# Substitutions in a nanobody against an oxygenase ferredoxin

The target is the non-heme iron oxygenase ferredoxin subunit from Pseudomonadota.

Target sequence: MADWVDLIAKSDLEPEDVTPVEHGGRRLAVYDAPDGVYVTLATCTHGGADLTDGYFDGHLIECPLHQGCFDIRDGKPLGAPVTRPLKTFEARVVDGRVQVRL

Starting nanobody, numbered sequentially along the chain: QVQLVESGGGLVQAEGSLRLSCLVSGDNRDSGSQGWYRQAPGKQREFVARIGSNGGIRYADSVRGRFTISKDNSKKTLYLQMGSLQPEDTAVYYCRLVTWGLYWGQGTQVTVSS

In silico complex, binder last:
Amino acid sequence: MADWVDLIAKSDLEPEDVTPVEHGGRRLAVYDAPDGVYVTLATCTHGGADLTDGYFDGHLIECPLHQGCFDIRDGKPLGAPVTRPLKTFEARVVDGRVQVRL
Amino acid sequence: QVQLVESGGGLVQAEGSLRLSCLVSGDNRDSGSQGWYRQAPGKQREFVARIGSNGGIRYADSVRGRFTISKDNSKKTLYLQMGSLQPEDTAVYYCRLVTWGLYWGQGTQVTVSS
Repeated sequence: MADWVDLIAKSDLEPEDVTPVEHGGRRLAVYDAPDGVYVTLATCTHGGADLTDGYFDGHLIECPLHQGCFDIRDGKPLGAPVTRPLKTFEARVVDGRVQVRL
Repeated sequence: QVQLVESGGGLVQAEGSLRLSCLVSGDNRDSGSQGWYRQAPGKQREFVARIGSNGGIRYADSVRGRFTISKDNSKKTLYLQMGSLQPEDTAVYYCRLVTWGLYWGQGTQVTVSS
């Protein structure tokens, strides 16, 4: 079981949007969603685009390259062209800091 | 290396206007989210406005309809047009760039007198 990793202050997130965060050579997408914070890999499983350049609304992230959509809560692909799930990580906010299990 | 320099702050009467500028220099790119934050004395820094990397614009509720964010890529400059200014808008205004790191300007003081 991976240890909790400190990523970024909650107050430094793009409000109601996705924030790019690099940690240990991994590029992560951190989402400020209505019900809490979520974390996924930032790289779309179709074509390798940067999801932090995409459109975020509610729990959906749309890839900027081919408009594939994922649910950020579980990484589920929500239709063509994406078919492979997005890797998600367990995330929490403790003492104003976003933490993740990588 | 990215550098952000704000300008355009100053003293203005209530209901007045100011335009802030943020020059982005160094190894800067058009990618990333660009925005404005502000901090009043004794308060936490708060979000004001941003232009996302996808071009989407968002405003804090307290400034919506009064402030307009824009950018001019040819001049590498982010702008904040502030209208209908109120004393509670008094703060140090900071420019921020988010692109695999957080880059902040040094801030420019805006003071709105009643």

Every structure and effect on binding described here comes from computation, not from experiment.

## 1. S53->Y and R58->Q

In the binder's CDR2, S53 hydrogen-bonds to target T52 and D53, and R58 forms salt bridges with target E16 and D17. What do S53->Y and R58->Q do together?

Predicted binding is much weaker, and no reliable placement of the binder emerges. Added bulk or lost charge pairing could be responsible.

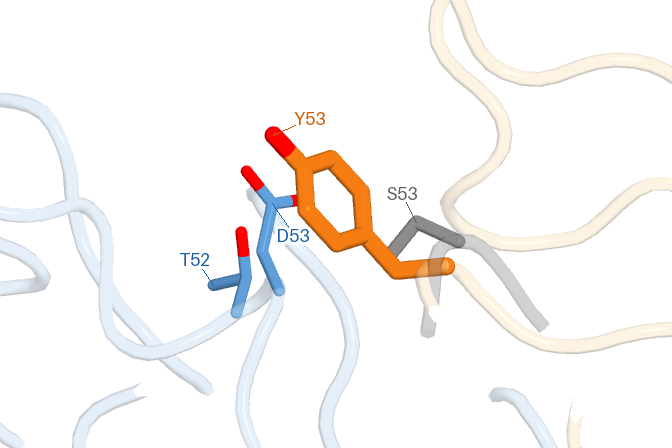
S53->Y is overlaid on the earlier pose, with the old side chain gray, the new one orange, and target T52 and D53 blue. These views use one predicted model apiece and draw its polar contacts as dashes; the description keeps to bonds found in a majority of the models.

## 2. R96->L and W100->G

In the starting design's CDR3, R96 contacts target D12 and E14, while W100 lies against target P20, V21, E22, R27 and A42. How do R96->L and W100->G fare?

They are predicted to destabilize the complex severely, leaving its geometry uncertain. Leucine has no charge and glycine no side chain, so either may remove an anchor.

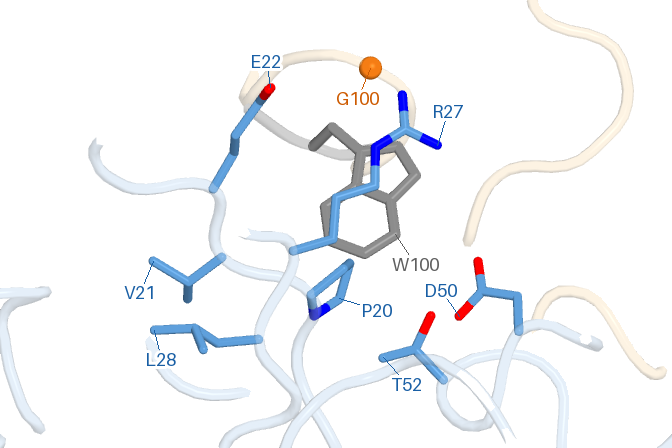
W100->G is overlaid on the earlier pose near target P20, V21, E22 and R27.

## 3. S53->T and R96->G

Binder S53 hydrogen-bonds to target T52 and D53, and binder R96 engages target D12 and E14. What follows from S53->T with R96->G?

The pair is predicted to be very damaging, with no dependable binding mode. Threonine keeps a hydroxyl, making the lost arginine the likelier cause, though the two effects are not separated.

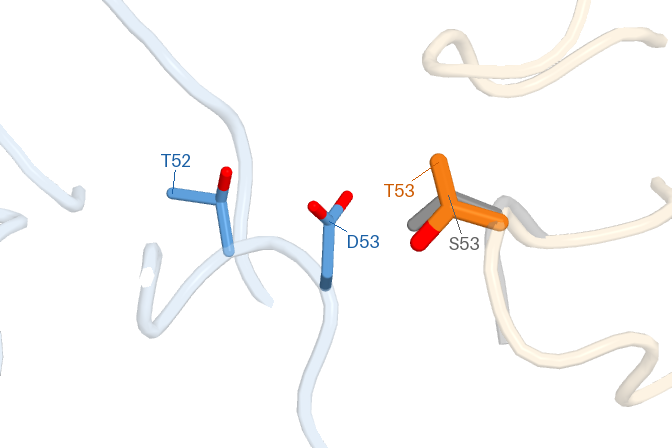
S53->T is overlaid on the earlier pose beside target T52 and D53.

## 4. S53->N and R96->K

What if the same binder residues, facing target T52 and D53 and target D12 and E14 respectively, undergo S53->N and R96->K?

Predicted binding is again far weaker, so the starting design remains the best so far. The new contacts are uncertain, but side-chain shape may matter, since polarity and charge are preserved.

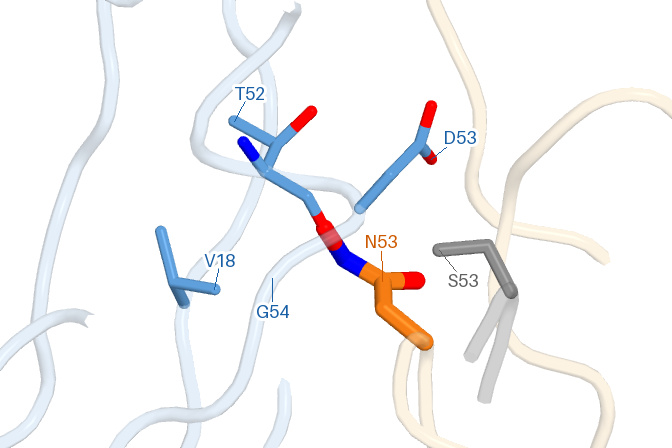
S53->N is shown with target V18, T52, D53 and G54.

## 5. G52->K and V98->E

Binder G52 has no consistent target contact, and binder V98 rests on target P20. What is the effect of G52->K with V98->E?

The modelled interface improves, and this becomes the best design so far. K52 forms a salt bridge with target D17, hydrogen-bonds to the backbone of target T52 and G54, and lies against target D53. E98 still touches target P20 but brings a like charge near target E14, which loses its hydrogen bond to binder S33. The lysine's gains probably outweigh that repulsion.

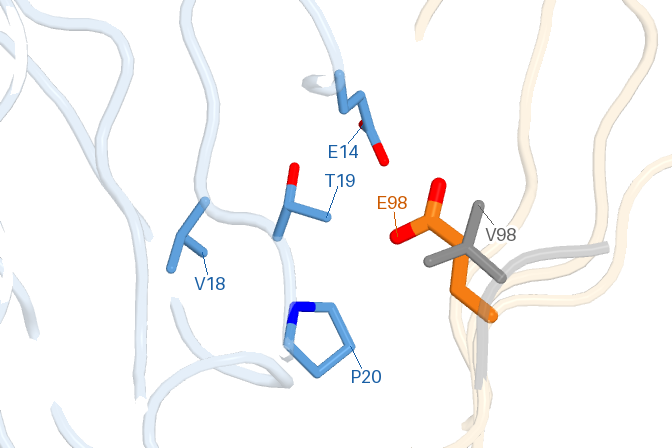
V98->E is shown with target E14, V18, T19 and P20.

## 6. S33->Y and R58->V

Binder S33, in CDR1, now only grazes target E14, while binder R58 touches target E16 and pairs with D17. How does the design respond to S33->Y and R58->V?

The modelled interface deteriorates sharply, and the binder has no clear position. Tyrosine may crowd the surface around target E14, and valine cannot form a salt bridge.

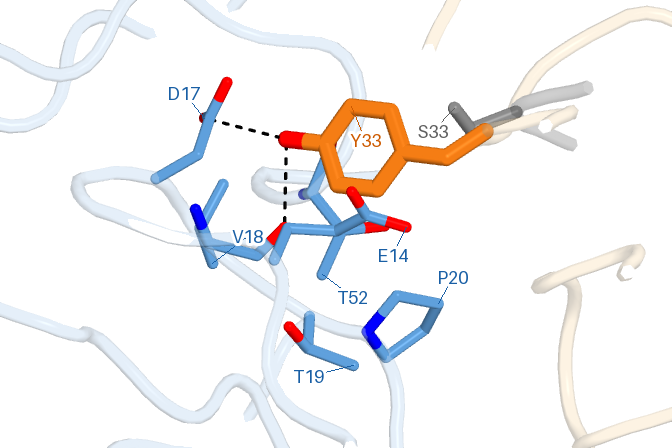
S33->Y is shown near target E14, D17, P20 and T52.

## 7. W100->P and L102->F

Binder W100 covers target P20, R27, A42 and D50, and binder L102 leans on target D12. What happens with W100->P and L102->F?

A large destabilization is predicted, without a trustworthy structure. Proline removes a broad ring and constrains the loop, while phenylalanine may fit poorly in leucine's place.

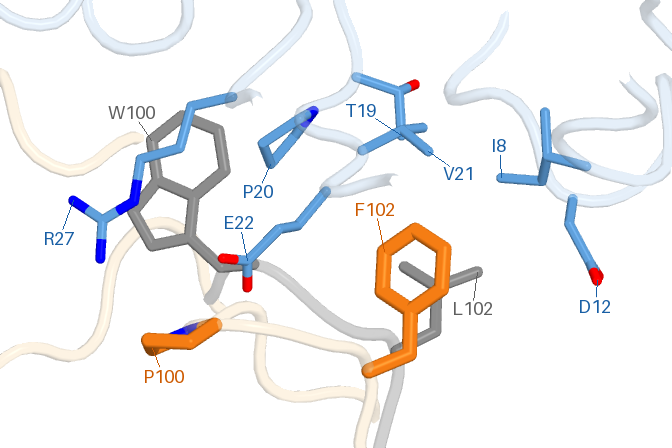
W100->P and L102->F are overlaid on the earlier pose near target I8, D12, P20 and R27.

## 8. R58->E and W100->L

Binder R58 meets target E16 and D17, and binder W100 occupies the patch around target P20 and R27. Where do R58->E and W100->L lead?

Predicted binding is far weaker, and the docking is unresolved. Glutamate plausibly repels the acidic target loop, and leucine would cover less surface than tryptophan.

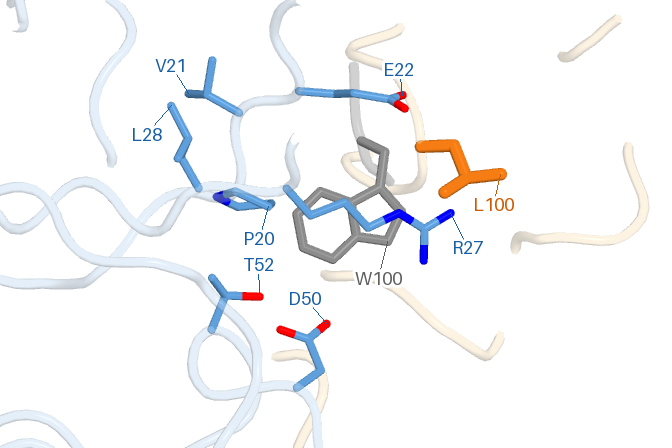
W100->L is overlaid on the earlier pose near target P20, E22, R27 and D50.

## 9. R50->K and R96->N

Binder R50, in CDR2, forms salt bridges with target E14 and D17, and binder R96 hydrogen-bonds to the backbone of target D12. What comes of R50->K with R96->N?

The combination is predicted to be highly damaging and yields no reliable contacts. Both replacements are shorter than arginine and may fail to reach its partners.

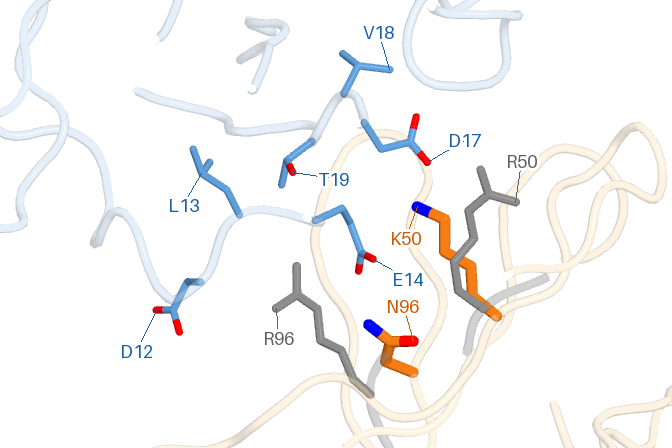
R50->K and R96->N are shown near target D12, E14 and D17.

## 10. S53->H

Binder S53 hydrogen-bonds to target D53. What does S53->H do alone?

It is predicted to stabilize the complex and is carried forward with K52 and E98. H53 makes a backbone hydrogen bond with target D53, while binder N54 trades its hydrogen bond to that residue for packing. The loop may sit more snugly, although these contacts do not clearly explain the gain.

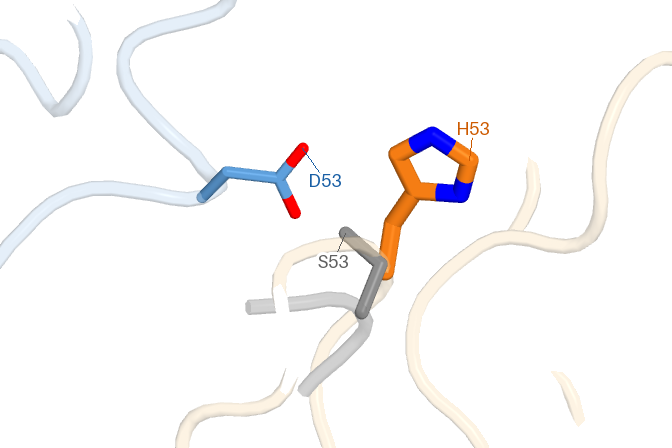
S53->H is shown beside target D53.

## 11. R50->K and R96->K

Binder R50 bridges target E14 and D17, and binder R96 reaches the backbone of target D12. How do R50->K and R96->K compare?

Predicted binding is much weaker, with no convincing arrangement of the two proteins. Charge is unchanged, which suggests that at least one site depends on arginine's reach or its flat guanidinium group, able to donate several hydrogen bonds.

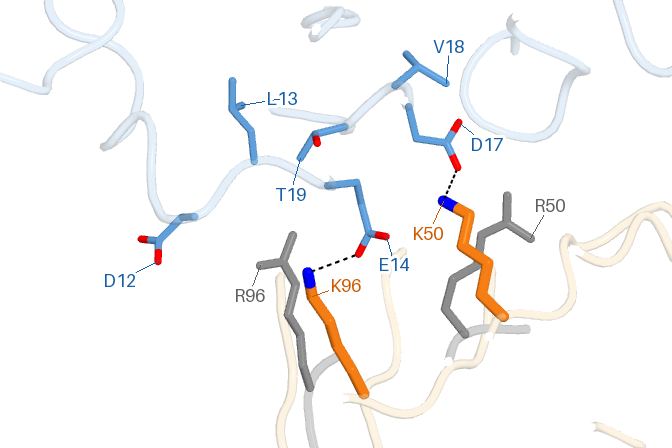
R50->K and R96->K are shown near target D12, E14 and D17.

## 12. L102->F

Binder L102 nestles against target I8 and D12. What is the result of L102->F by itself?

This single substitution is predicted to destabilize the complex greatly. No dependable structure shows why, but a larger, rigid ring may not fit where leucine does. It could alone account for the outcome of variant 7.

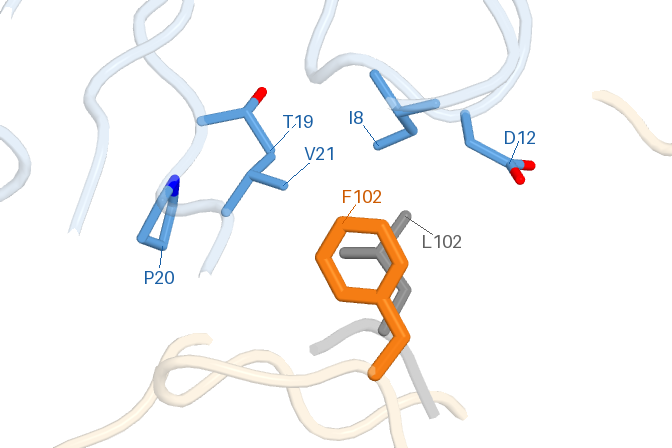
L102->F is shown near target I8, D12 and P20.

## 13. R58->V and R96->Y

Binder R58 now pairs with target E14 and D17 and hydrogen-bonds to the backbone of target P15, as binder R96 does to that of target D12. What do R58->V and R96->Y bring?

The modelled interface deteriorates greatly, and the binder docks differently. V58 only brushes target E62 and Q67, and Y96 lies on target L78. Losing both arginines probably releases the binder from the acidic loop.

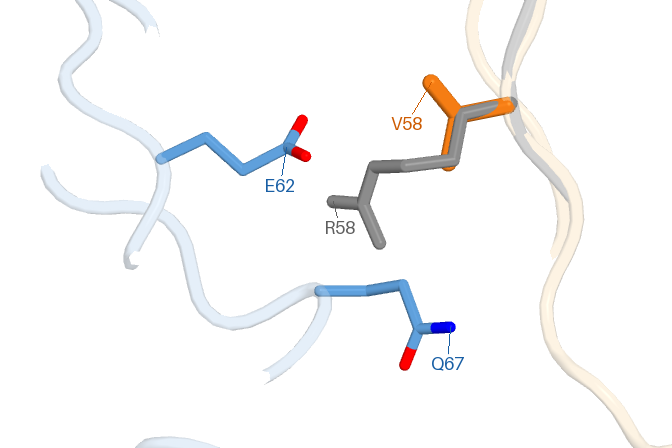
R58->V is shown near target E62 and Q67, with the earlier binder overlaid on the variant's pose.

## 14. N54->Y and E98->T

Binder N54 rests on target D53, while binder E98 touches target P20 and lies near E14. How do N54->Y and E98->T fare?

The pair is predicted to be advantageous and joins the best design so far. Y54 packs against target D53 and P64 and makes a backbone hydrogen bond with the former. T98 keeps the target P20 contact and hydrogen-bonds to target E14, which also gains a salt bridge from binder K52. Wider packing and relief of repulsion may both contribute.

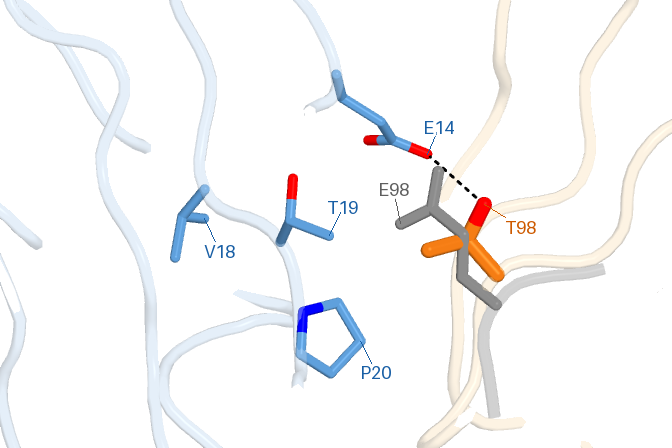
E98->T is shown with target E14, V18, T19 and P20.

## 15. H53->R and G56->I

Binder H53 makes a backbone hydrogen bond with target D53, and binder G56, also in CDR2, has no lasting contact. What follows from H53->R and G56->I?

Predicted binding is stronger, and both substitutions are kept. R53 forms a salt bridge with target D53, and I56 lies against target G54 and Y55. Target E14 gains a hydrogen bond from binder Y37 but loses its pairing with binder K52. The benefit plausibly comes from the new charge pair, the added nonpolar contact, or both.

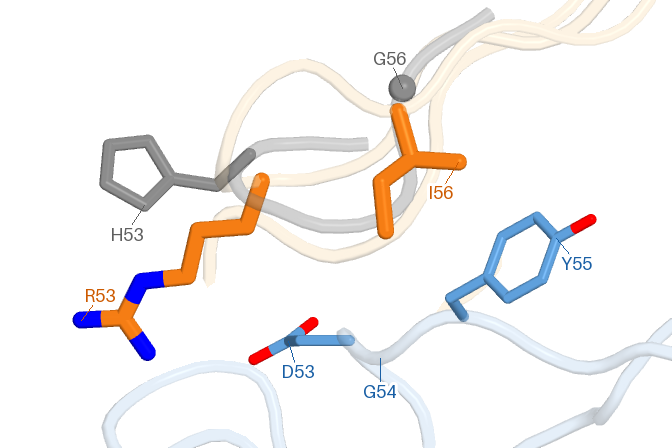
H53->R and G56->I are shown with target D53, G54 and Y55.

## 16. R53->K and R96->H

Binder R53 pairs with target D53, and binder R96 engages target E14 and the D12 backbone. What is the effect of R53->K with R96->H?

They are predicted to destabilize the complex. K53 touches target D53 without a salt bridge, and H96 scarcely reaches target E14, which also loses a hydrogen bond from binder S33 and packing from T98. The missing polar contacts probably explain the decline.

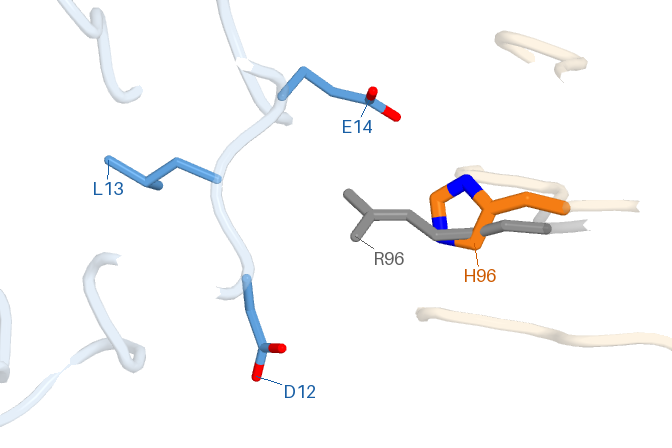
R96->H is shown with target D12, L13 and E14.

## 17. Y54->W and R58->P

Binder Y54 lies across target D53, P64 and L65, and binder R58 now hydrogen-bonds to the backbone of target E16 and F56. What happens with Y54->W and R58->P?

Predicted binding is far weaker. W54 touches target D53 and P64 but not L65, P58 only skims target D17, and binder K52 loses its hydrogen bond to target T52. Proline may distort the end of CDR2, or the larger ring may displace the loop.

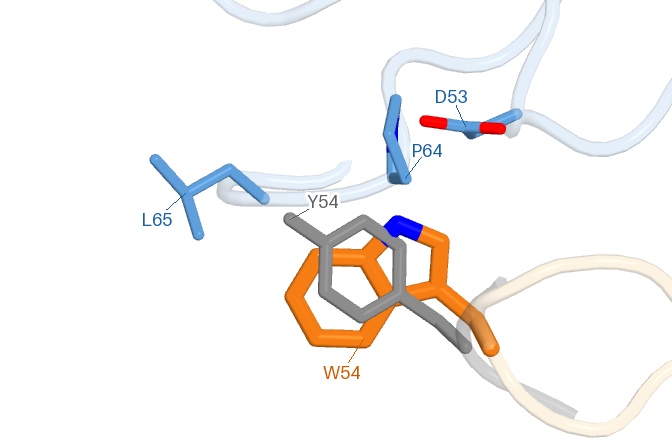
Y54->W is shown with target D53, P64 and L65.

## 18. R53->H and R58->N

Binder R53 forms a salt bridge with target D53, and binder R58 holds the backbone of target E16 and F56. How does the design respond to R53->H and R58->N?

The pair is predicted to be tolerated, with little net change, and is not carried forward. H53 still touches target D53, while N58 hardly contacts target D17. New hydrogen bonds from binder S31 and G32 to target D50 and D53, respectively, may offset the losses.

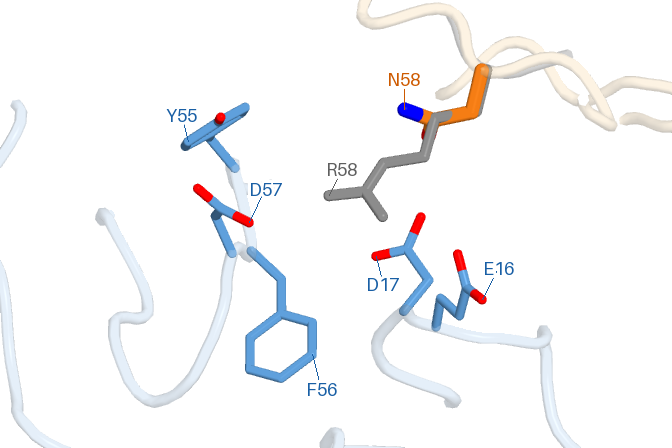
R58->N is shown near target E16, D17 and F56.

## 19. Y54->S and R96->K

Binder Y54 covers target D53, P64 and L65, and binder R96 contacts target D12 and E14. What do Y54->S and R96->K produce?

The modelled interface deteriorates. K96 preserves the arginine's contacts, although binder S33 loses its hydrogen bond to target E14. S54 hydrogen-bonds to the backbone of target D53 but no longer reaches P64 or L65. Lost ring packing is a likely cause, though the lysine may contribute.

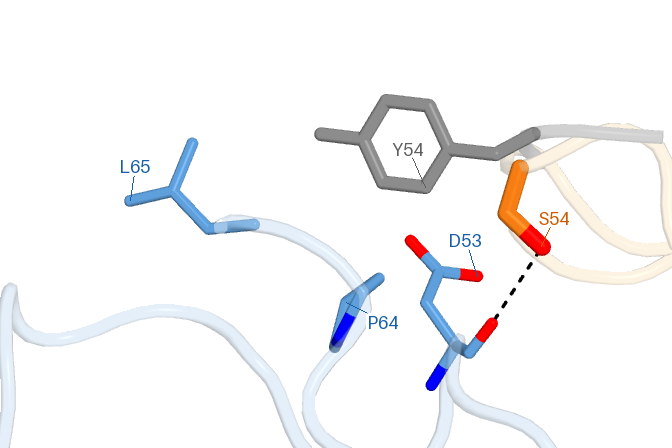
Y54->S is shown with target D53, P64 and L65.

## The overall best design

Variant 15 is the best overall, with far stronger predicted binding than the starting nanobody. Its net substitutions are G52->K, S53->R, N54->Y, G56->I and V98->T.

Final sequence: QVQLVESGGGLVQAEGSLRLSCLVSGDNRDSGSQGWYRQAPGKQREFVARIKRYGIIRYADSVRGRFTISKDNSKKTLYLQMGSLQPEDTAVYYCRLTTWGLYWGQGTQVTVSS

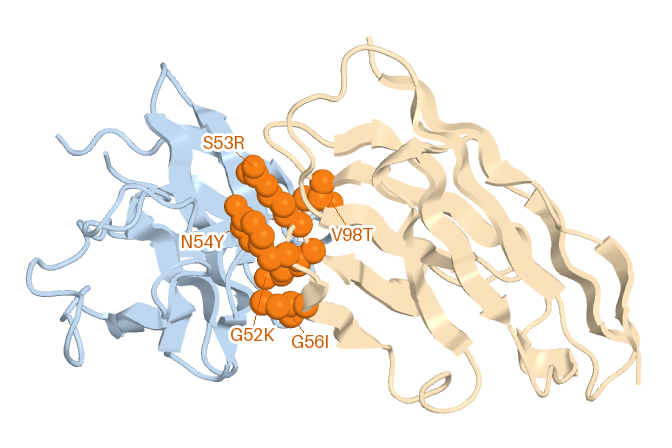
The whole final complex has the target in pale blue and the binder in pale orange, with side chains that differ from the start as orange spheres.

## What this target wants from a binder

The predictions favor positive charges and hydrogen-bond donors facing target D12, E14, D17 and D53. Arginine is preferred at binder positions 50 and 96, where even lysine at both is predicted to be very damaging. Lysine suits binder position 52, reaching target D17 and nearby backbone. At binder position 98, small, neutral threonine serves both target E14 and P20.

Around these charges, the predictions favor closely fitting side chains: binder W100 over target P20 and R27, binder L102 by target D12, binder Y54 on target P64 and L65, and binder I56 against target G54 and Y55. Binder positions 53 and 58 allow some latitude, with histidine and asparagine together doing about as well as two arginines.

The predictions disfavor phenylalanine at binder position 102. Paired substitutions, which are less conclusive, also argue against replacing binder R96, shrinking W100 or Y54, and placing tyrosine at 33 or glutamate, valine or proline at 58.